# Antibody Fv mutants against a Desulfovibrio copper chaperone

The target was a copper chaperone from Desulfovibrio: MKKLNVTGMHCGRCKAAVEEAAGKVPGVRSPVADPAAGLLSYEESAPVDREELKKAIQDTGFDVE

The starting Fv, numbered sequentially along each chain, was: VH: QVQLVQSGAEVKKPGASVKVSCKAFGYTFTDSKIHWVRQAPGQGLEWVGWIAPKNGETNYAQKFQGRVTMTRDTSISTAYMELSRLRSDDTAVYYCARKNKYNLALDIWGQGTMVTVSS VL: DIQMTQSPSSVSASVGDRVTIACRASESIHVLLNWYQQRPGKAPQLLIYAADFRESGVPSRFSGSGSGTDFTLTINSLQPEDFATYYCQQAFRRSPTFGGGTKLEIK

Structure prediction before any mutation:
Amino acid sequence: MKKLNVTGMHCGRCKAAVEEAAGKVPGVRSPVADPAAGLLSYEESAPVDREELKKAIQDTGFDVE
Amino acid sequence: QVQLVQSGAEVKKPGASVKVSCKAFGYTFTDSKIHWVRQAPGQGLEWVGWIAPKNGETNYAQKFQGRVTMTRDTSISTAYMELSRLRSDDTAVYYCARKNKYNLALDIWGQGTMVTVSS
Amino acid sequence: DIQMTQSPSSVSASVGDRVTIACRASESIHVLLNWYQQRPGKAPQLLIYAADFRESGVPSRFSGSGSGTDFTLTINSLQPEDFATYYCQQAFRRSPTFGGGTKLEIK
Repeated sequence: MKKLNVTGMHCGRCKAAVEEAAGKVPGVRSPVADPAAGLLSYEESAPVDREELKKAIQDTGFDVE
Repeated sequence: QVQLVQSGAEVKKPGASVKVSCKAFGYTFTDSKIHWVRQAPGQGLEWVGWIAPKNGETNYAQKFQGRVTMTRDTSISTAYMELSRLRSDDTAVYYCARKNKYNLALDIWGQGTMVTVSS
Repeated sequence: DIQMTQSPSSVSASVGDRVTIACRASESIHVLLNWYQQRPGKAPQLLIYAADFRESGVPSRFSGSGSGTDFTLTINSLQPEDFATYYCQQAFRRSPTFGGGTKLEIK
């Protein structure tokens, strides 16, 4: 289980946008965003390029820390 | 109270540059991006770009790439937008606005700065 | 960029009327759609964020709805102070875009 800090999720419906963006990154499996914690959790089906994952989320209106 | 206060109106000739300031009050300046949005007379809102005050990162609309520079001075909680090689169709009110980090909306807007470009 | 299309471009209505303004995105933006009110000569003000959440101090006669690509702003029981231009804005991408605006005129 890997984690990434993401801000801007204020409700459950906003989490789907982060999960969609993360899910497009090769090797990301089961992305789950937690708005209250400001976290994206994911599993790896193959090694994930963490910078590619950050960029995919940063292409949205959300911020990655 | 949270507010953004902008510099005064500017009258410029074509080919000149303008630099508009936007000073933040009542919140931690480095916590939120500052967006710049312009509005030509009688027209809609047009996004120009944003700056992240924490690290100075910027993102510009393609239309303005190469002509706009956004900077900030965190010691005085102030963001700046400079637009160069002005032309008459740059005549507009230029707004700064804070992006609320929790809901992603532009929740606080400056009063606007009228920039007039005329010969 | 995500194109935002508002309709109608203008509407004329009477005090007490119910007015609905539409906004369509060129691709899904989930619920990441904001609405702004701009009164003549003033800066825009946030009304609605995340499609249907009212900003603090916004009267309950304003409501938003929609997800994906199709969104609406509804004003129930129009008041004289609601004479303004309304803009939608997508917040899904790091480069936001605005709709073209809907000018609401009071008869």

All structures and binding effects described here came from computation rather than experiment.

## VH p.Lys101Arg

Predicted affinity rose with VH p.Lys101Arg, in CDR-H3. The lysine had made a backbone-to-backbone hydrogen bond with target Gly8. Arginine kept it and added a salt bridge with target Glu65, probably because its broad guanidinium group reached the carboxylate more easily. This apparently outweighed a new like-charge approach between VL Arg93 and target Lys24. The mutant became the incumbent.

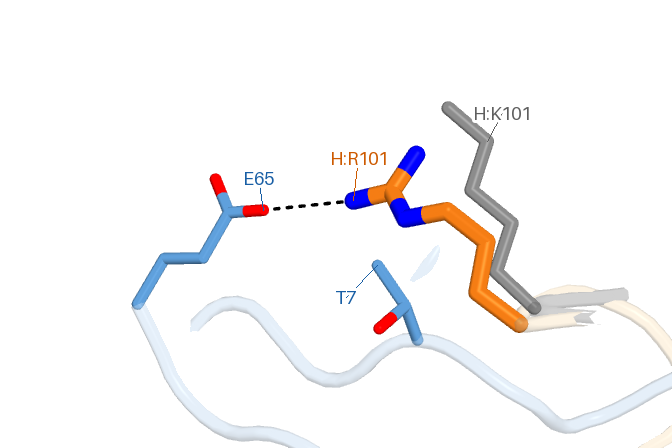
VH p.Lys101Arg beside target Thr7 and Glu65, with the old side chain gray, the new one orange and the target residues blue. These views use one predicted model apiece and draw its polar contacts as dashes; only those that persist from model to model count as bonds in the text.

## VL p.Val31Thr/p.Ala50Lys

VL p.Val31Thr/p.Ala50Lys was predicted to weaken binding. In CDR-L1, Val31 had rested against target Arg13 and Cys14, whereas threonine kept only the Arg13 contact. In CDR-L2, Ala50 had just grazed target Arg13; lysine hydrogen-bonded to target His10 and the Gly8 backbone and lay against His10 and Cys14. VL His30 also lost its packing against target Glu20. Burying a charge may have cost more than the new bonds repaid, but neither mutation was tested alone. The incumbent stayed.

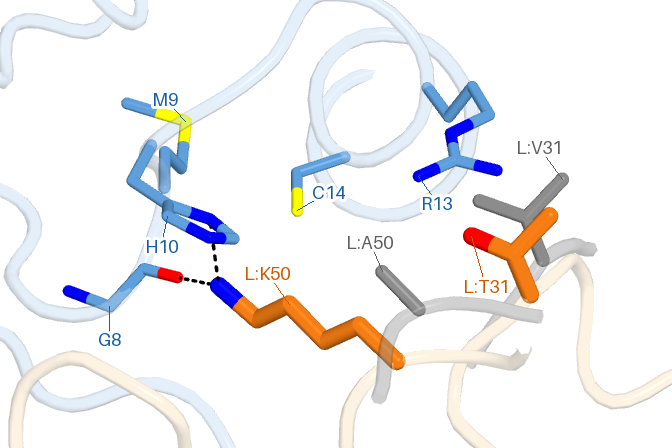
VL p.Val31Thr/p.Ala50Lys with target Gly8, Met9, His10, Arg13 and Cys14.

## VL p.Phe53Leu

With VL p.Phe53Leu, predicted affinity fell sharply. The CDR-L2 phenylalanine had covered target His10 and Cys11, and the mutant could not be placed reliably on the target. Leucine is also hydrophobic, so the ring's flat face or longer reach was probably what mattered. Phenylalanine was retained.

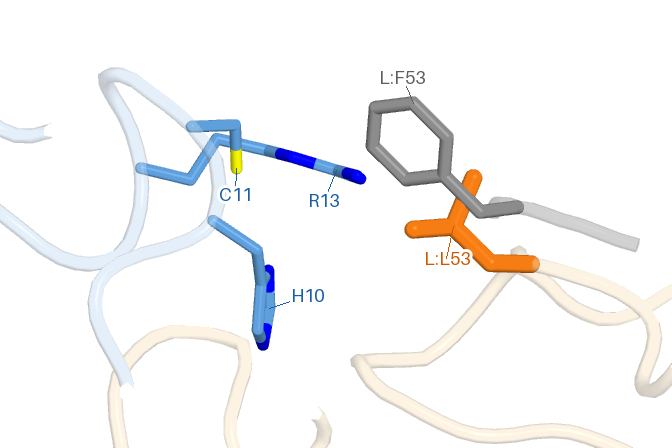
VL p.Phe53Leu near target His10, Cys11 and Arg13.

## VL p.His30Tyr/p.Ala51Gly

The pair VL p.His30Tyr/p.Ala51Gly was predicted to be very harmful and was dropped. His30, in CDR-L1, had lain along a target helix at Ala16, Ala17 and Glu20, hydrogen-bonding to the glutamate. Ala51, in CDR-L2, had no consistent contact. The mutant gave no dependable complex. Tyrosine may have been too long for the histidine's site, or glycine may have loosened CDR-L2.

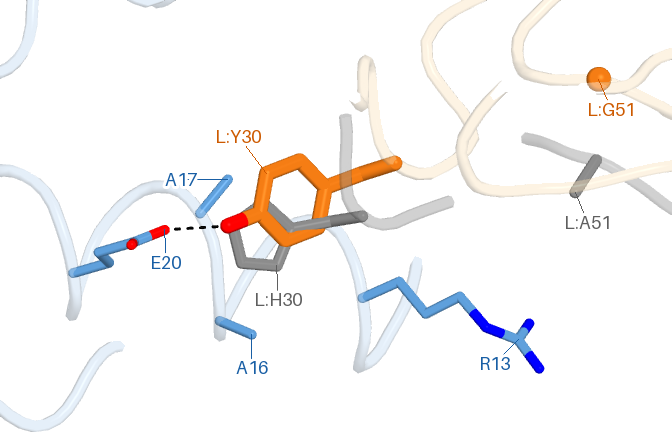
VL p.His30Tyr/p.Ala51Gly with target Arg13, Ala16, Ala17 and Glu20.

## VH p.Asn103Tyr/p.Leu104Asn

Predicted affinity fell steeply for VH p.Asn103Tyr/p.Leu104Asn, both in CDR-H3. Asn103 had only brushed target His10, while Leu104 had nestled against target Gly8, Gly61 and Phe62. The mutant's binding mode was uncertain. A polar amide seemed a poor match for that glycine and aromatic surface, although the bulky tyrosine could also have contributed. Neither mutation was kept.

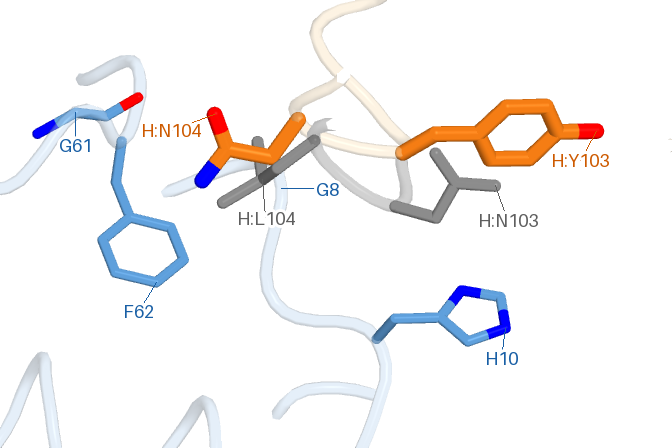
VH p.Asn103Tyr/p.Leu104Asn with target Gly8, His10, Gly61 and Phe62.

## VL p.Phe92Ala

VL p.Phe92Ala, in CDR-L3, was predicted to weaken binding greatly. Phe92 had leaned on target Ala17 while its backbone hydrogen-bonded to that of target Gly61. Alanine could in principle make the same bond, yet no convincing bound arrangement emerged, suggesting that a methyl group left too much space beside the helix. The incumbent stood.

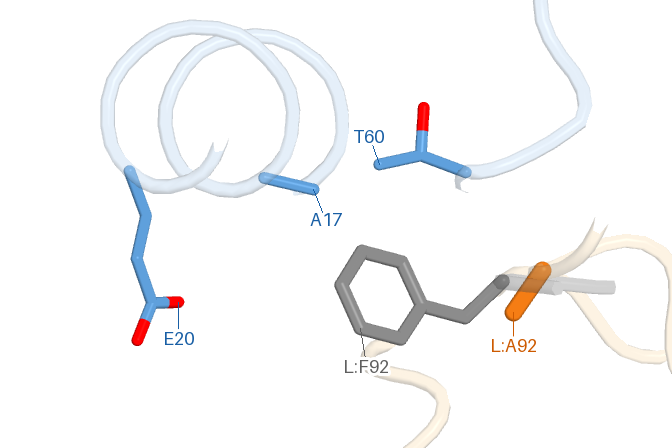
VL p.Phe92Ala near target Ala17, Glu20 and Thr60.

## VL p.Phe92Met

VL p.Phe92Met was predicted to strengthen binding. Methionine preserved both the packing against target Ala17 and the backbone bond with target Gly61. Nearby, VL Arg94 gained a backbone-to-backbone hydrogen bond with target Thr60, and VL Arg93 was no longer close to target Lys24. A flexible hydrophobic chain may have filled the space that alanine could not, while letting the loop settle better than a rigid ring did. This mutant became the incumbent, with VH Arg101 carried along.

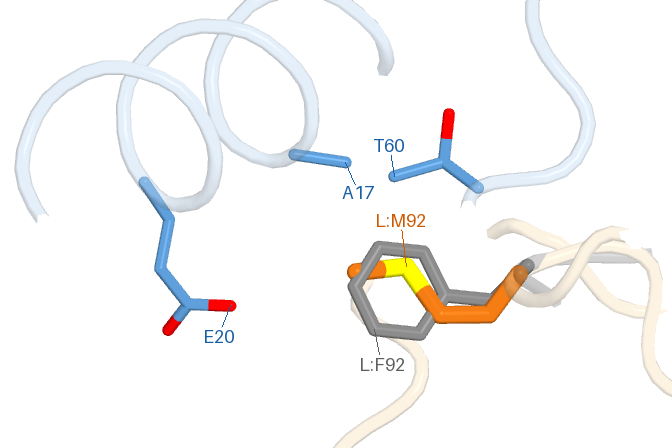
VL p.Phe92Met near target Ala17, Glu20 and Thr60.

## VH p.Arg101His

A large fall in predicted affinity followed VH p.Arg101His. Arginine had supplied the backbone bond with target Gly8 and the salt bridge with target Glu65; histidine's contacts could not be established. Being shorter and mostly uncharged at neutral pH, histidine was probably ill suited to this acidic edge of the target. Arginine stayed.

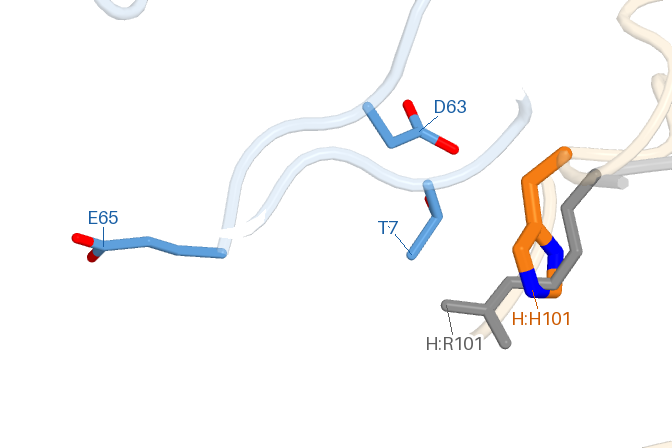
VH p.Arg101His with target Thr7, Asp63 and Glu65.

## VH p.Asn103Ile/VL p.Arg93Met

Together, VH p.Asn103Ile/VL p.Arg93Met were predicted to be strongly harmful. In the incumbent, VH Asn103 sat against target His10, and VL Arg93, in CDR-L3, skimmed target Asp59, Thr60 and Gly61. The mutant lacked a trustworthy bound structure and was discarded. Isoleucine's branching may have disturbed CDR-H3, or the lost charge may have mattered near target Asp59, but these modest contacts did not clearly explain so large an effect.

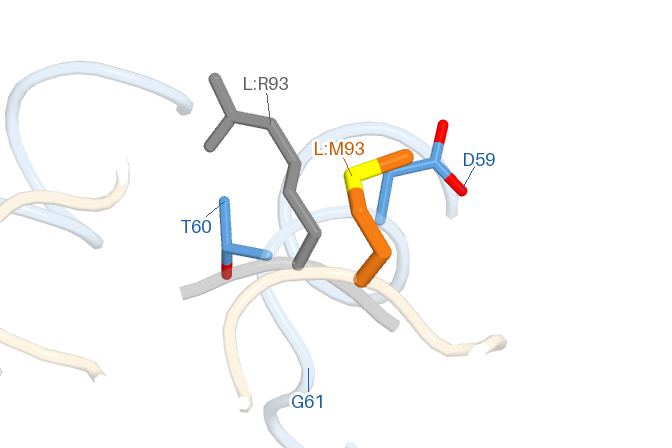
VL p.Arg93Met beside target Asp59, Thr60 and Gly61.

## VH p.Leu104Ile

For VH p.Leu104Ile, predicted affinity fell far below the incumbent's. Leucine had fitted against target Gly8, Gly61 and Phe62, whereas its isomer gave no reliable placement. Moving the branch point next to the backbone changes shape with little change in size or hydrophobicity, so this site appeared to select for shape. Leucine was kept.

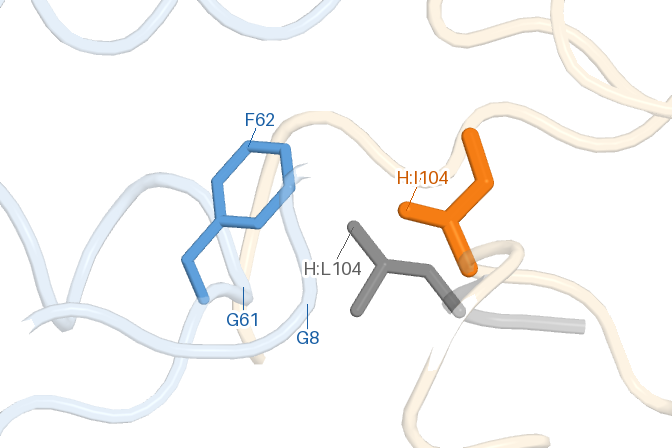
VH p.Leu104Ile with target Gly8, Gly61 and Phe62.

## VH p.Lys33Asn/VL p.His30Phe

VH p.Lys33Asn/VL p.His30Phe was predicted to weaken binding severely and was set aside. VH Lys33, in CDR-H1, had formed a salt bridge with target Asp63. VL His30 had touched target Ala16 and Ala17 and hydrogen-bonded to target Glu20. The new contacts were unresolved, but asparagine lacks the charge and phenylalanine lacks the ring nitrogens behind those polar bonds. Either loss, or both, could have been responsible.

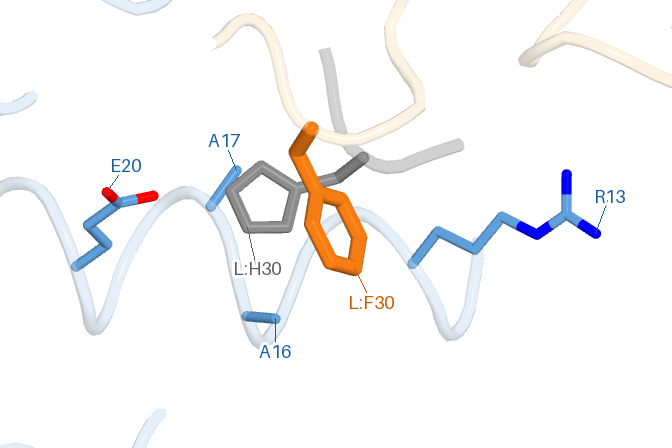
VL p.His30Phe with target Arg13, Ala16, Ala17 and Glu20.

## VH p.Arg101Gln

Predicted affinity fell heavily with VH p.Arg101Gln, and the incumbent remained. Arginine's links to target Gly8 and Glu65 gave way to an ill-defined complex. Glutamine can donate hydrogen bonds but cannot form a salt bridge, which suggested that polarity alone was insufficient here.

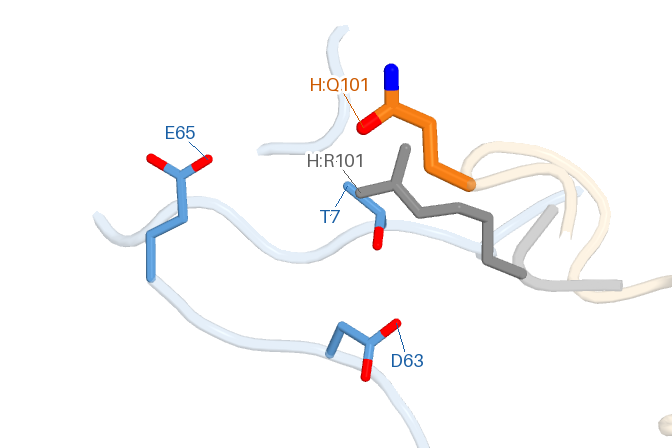
VH p.Arg101Gln with target Thr7, Asp63 and Glu65.

## VL p.Phe53Leu with VL Met92 present

Repeated on the incumbent carrying VL Met92, VL p.Phe53Leu was again predicted to be very harmful. The ring had still covered target His10 and Cys11, and leucine again left the binding mode undetermined. The change in CDR-L3 seemingly did nothing to make this phenylalanine dispensable, and it stayed.

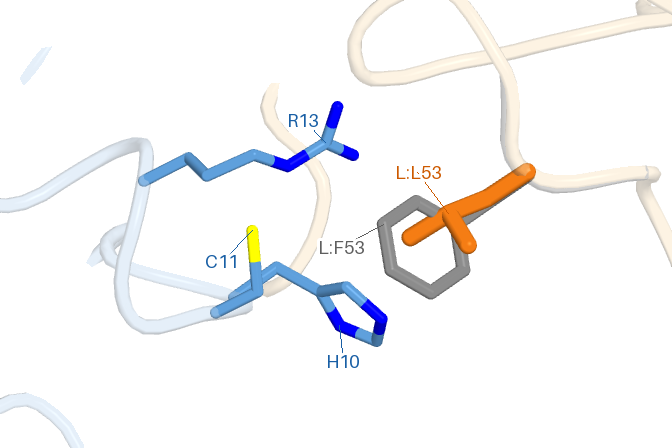
VL p.Phe53Leu, laid onto the earlier design's pose, with target His10, Cys11 and Arg13.

## VH p.Tyr102Leu

In CDR-H3, VH p.Tyr102Leu was predicted to weaken binding. Tyrosine and leucine each made only glancing contact with target Gly8, Met9 and His10, so the contacts did not explain the difference. The ring may have helped support the loop's shape. The mutation was not carried forward.

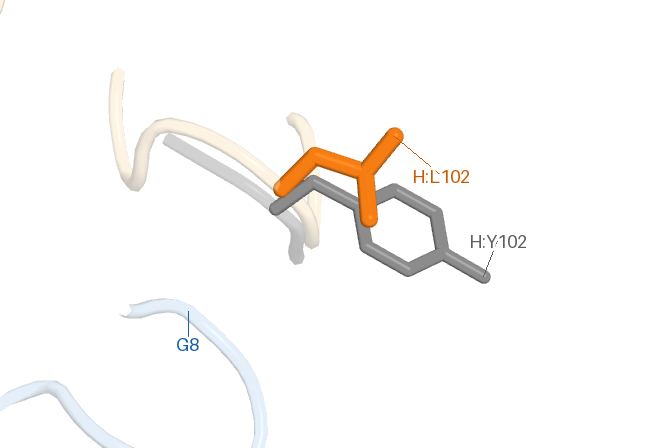
VH p.Tyr102Leu beside target Gly8.

## VH p.Arg101Leu

VH p.Arg101Leu was predicted to be highly harmful and was rejected. No credible complex replaced the one in which arginine bonded to target Gly8 and Glu65. A hydrocarbon side chain offers nothing to a carboxylate. Taken with histidine and glutamine, leucine pointed to a need for a long, positive side chain, which arginine met better than lysine.

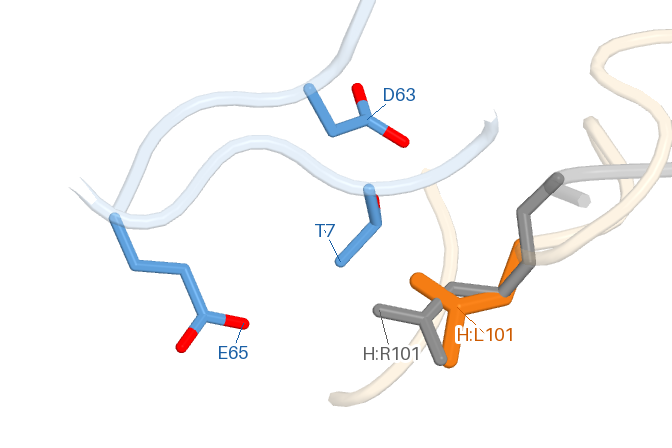
VH p.Arg101Leu with target Thr7, Asp63 and Glu65.

## VL p.Tyr49Leu

The framework mutation VL p.Tyr49Leu was predicted to be helpful. Both residues lay against target His10, so the contacts gave no clear reason for the gain. The smaller leucine may have fitted more comfortably beside a histidine also approached by VL Phe53 and VH Asn103. It joined VH Arg101 and VL Met92 in the new incumbent.

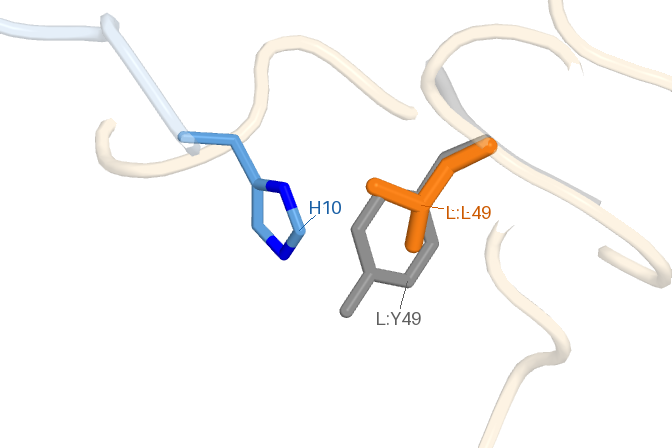
VL p.Tyr49Leu beside target His10.

## VH p.Leu104Tyr

With VH p.Leu104Tyr, predicted affinity fell a long way. Leucine had sat on target Gly8, Gly61 and Phe62, and the mutant could not be positioned with confidence. The larger ring and its hydroxyl probably did not fit, consistent with the strict shape preference suggested by isoleucine. The incumbent was unchanged.

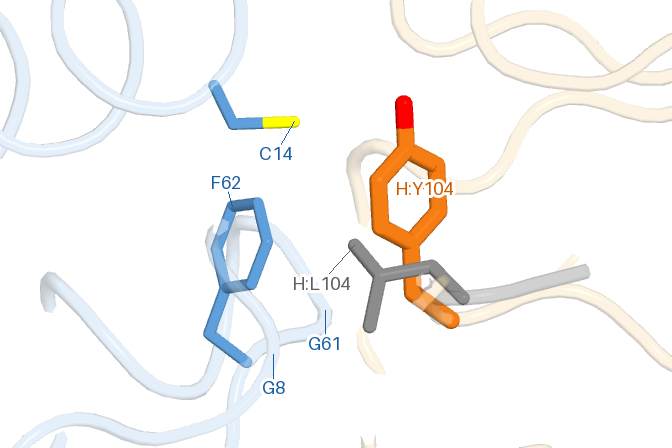
VH p.Leu104Tyr with target Gly8, Cys14, Gly61 and Phe62.

## VH p.Ser32His/VL p.Arg94Asn

Predicted affinity rose for VH p.Ser32His/VL p.Arg94Asn. At VH position 32, in CDR-H1, neither residue made a lasting target contact. In CDR-L3, VL Asn94 kept arginine's backbone bonds with target Asp59 and Thr60 and its packing against Asp59, and added a hydrogen bond to the backbone of target Gln58. VH Tyr102 also came to rest on target Thr7. The short amide may have suited the end of this target helix, though an indirect effect of the histidine could not be excluded. Both mutations were kept.

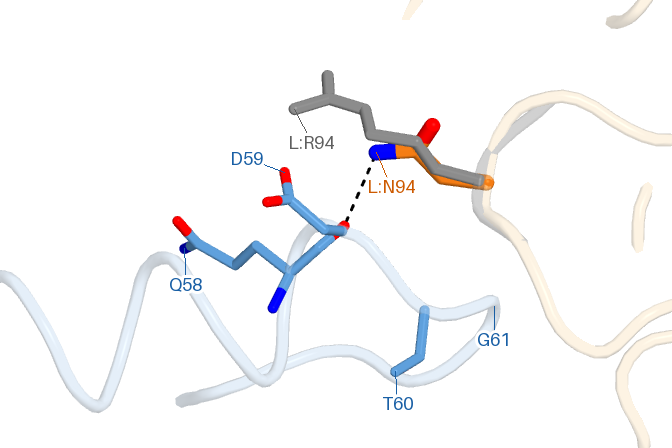
VL p.Arg94Asn with target Gln58, Asp59, Thr60 and Gly61.

## VH p.Ser32His/p.Lys101Arg with VL p.Tyr49Leu/p.Phe92Met/p.Arg94Asn

The best design overall combined these mutations. Its predicted affinity was far above that of the starting Fv, and its interface was modelled with confidence.

Its sequence was: VH: QVQLVQSGAEVKKPGASVKVSCKAFGYTFTDHKIHWVRQAPGQGLEWVGWIAPKNGETNYAQKFQGRVTMTRDTSISTAYMELSRLRSDDTAVYYCARKNRYNLALDIWGQGTMVTVSS VL: DIQMTQSPSSVSASVGDRVTIACRASESIHVLLNWYQQRPGKAPQLLILAADFRESGVPSRFSGSGSGTDFTLTINSLQPEDFATYYCQQAMRNSPTFGGGTKLEIK

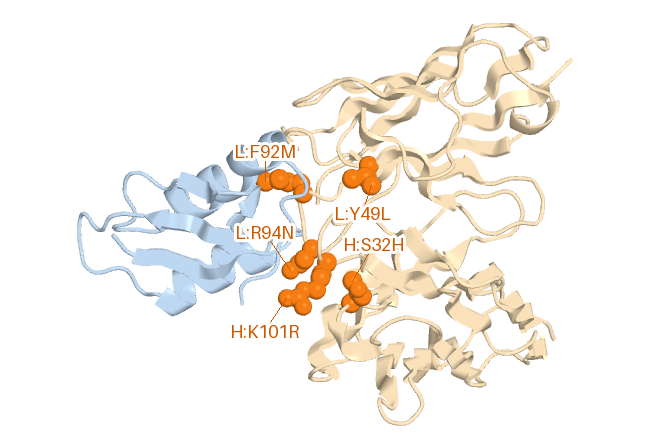
The whole final complex, with the target pale blue, the binder pale orange and the side chains that differ from the start as orange spheres.

## What the predictions favored

Facing the target's acidic edge, the predictions favored long, positive side chains: VH Arg101 for Glu65 and VH Lys33 for Asp63, although the lysine was changed only in a pair. On target Gly8, Gly61 and Phe62, they favored leucine at VH 104, with VH Lys99 bonding to the Gly61 backbone and VL Leu32 touching Phe62. Around target His10, they preferred an aromatic ring at VL 53 but leucine over tyrosine at VL 49.

Along the target helix, VL Asp52 paired with Arg13, VL His30 hydrogen-bonded to Glu20, and a sizeable, flexible hydrophobic residue at VL 92 did best against Ala17. CDR-L3 held the target backbone from Gln58 to Gly61 through hydrogen bonds, with asparagine at VL 94 in the best design.

The predictions argued against neutral residues at VH 101, altered branching or extra bulk at VH 104, alanine at VL 92, and leucine in place of the rings at VL 53 and VH 102. Paired mutations also cautioned, less directly, against larger rings at VL 30, lysine at VL 50 and bulky replacements for VH Asn103.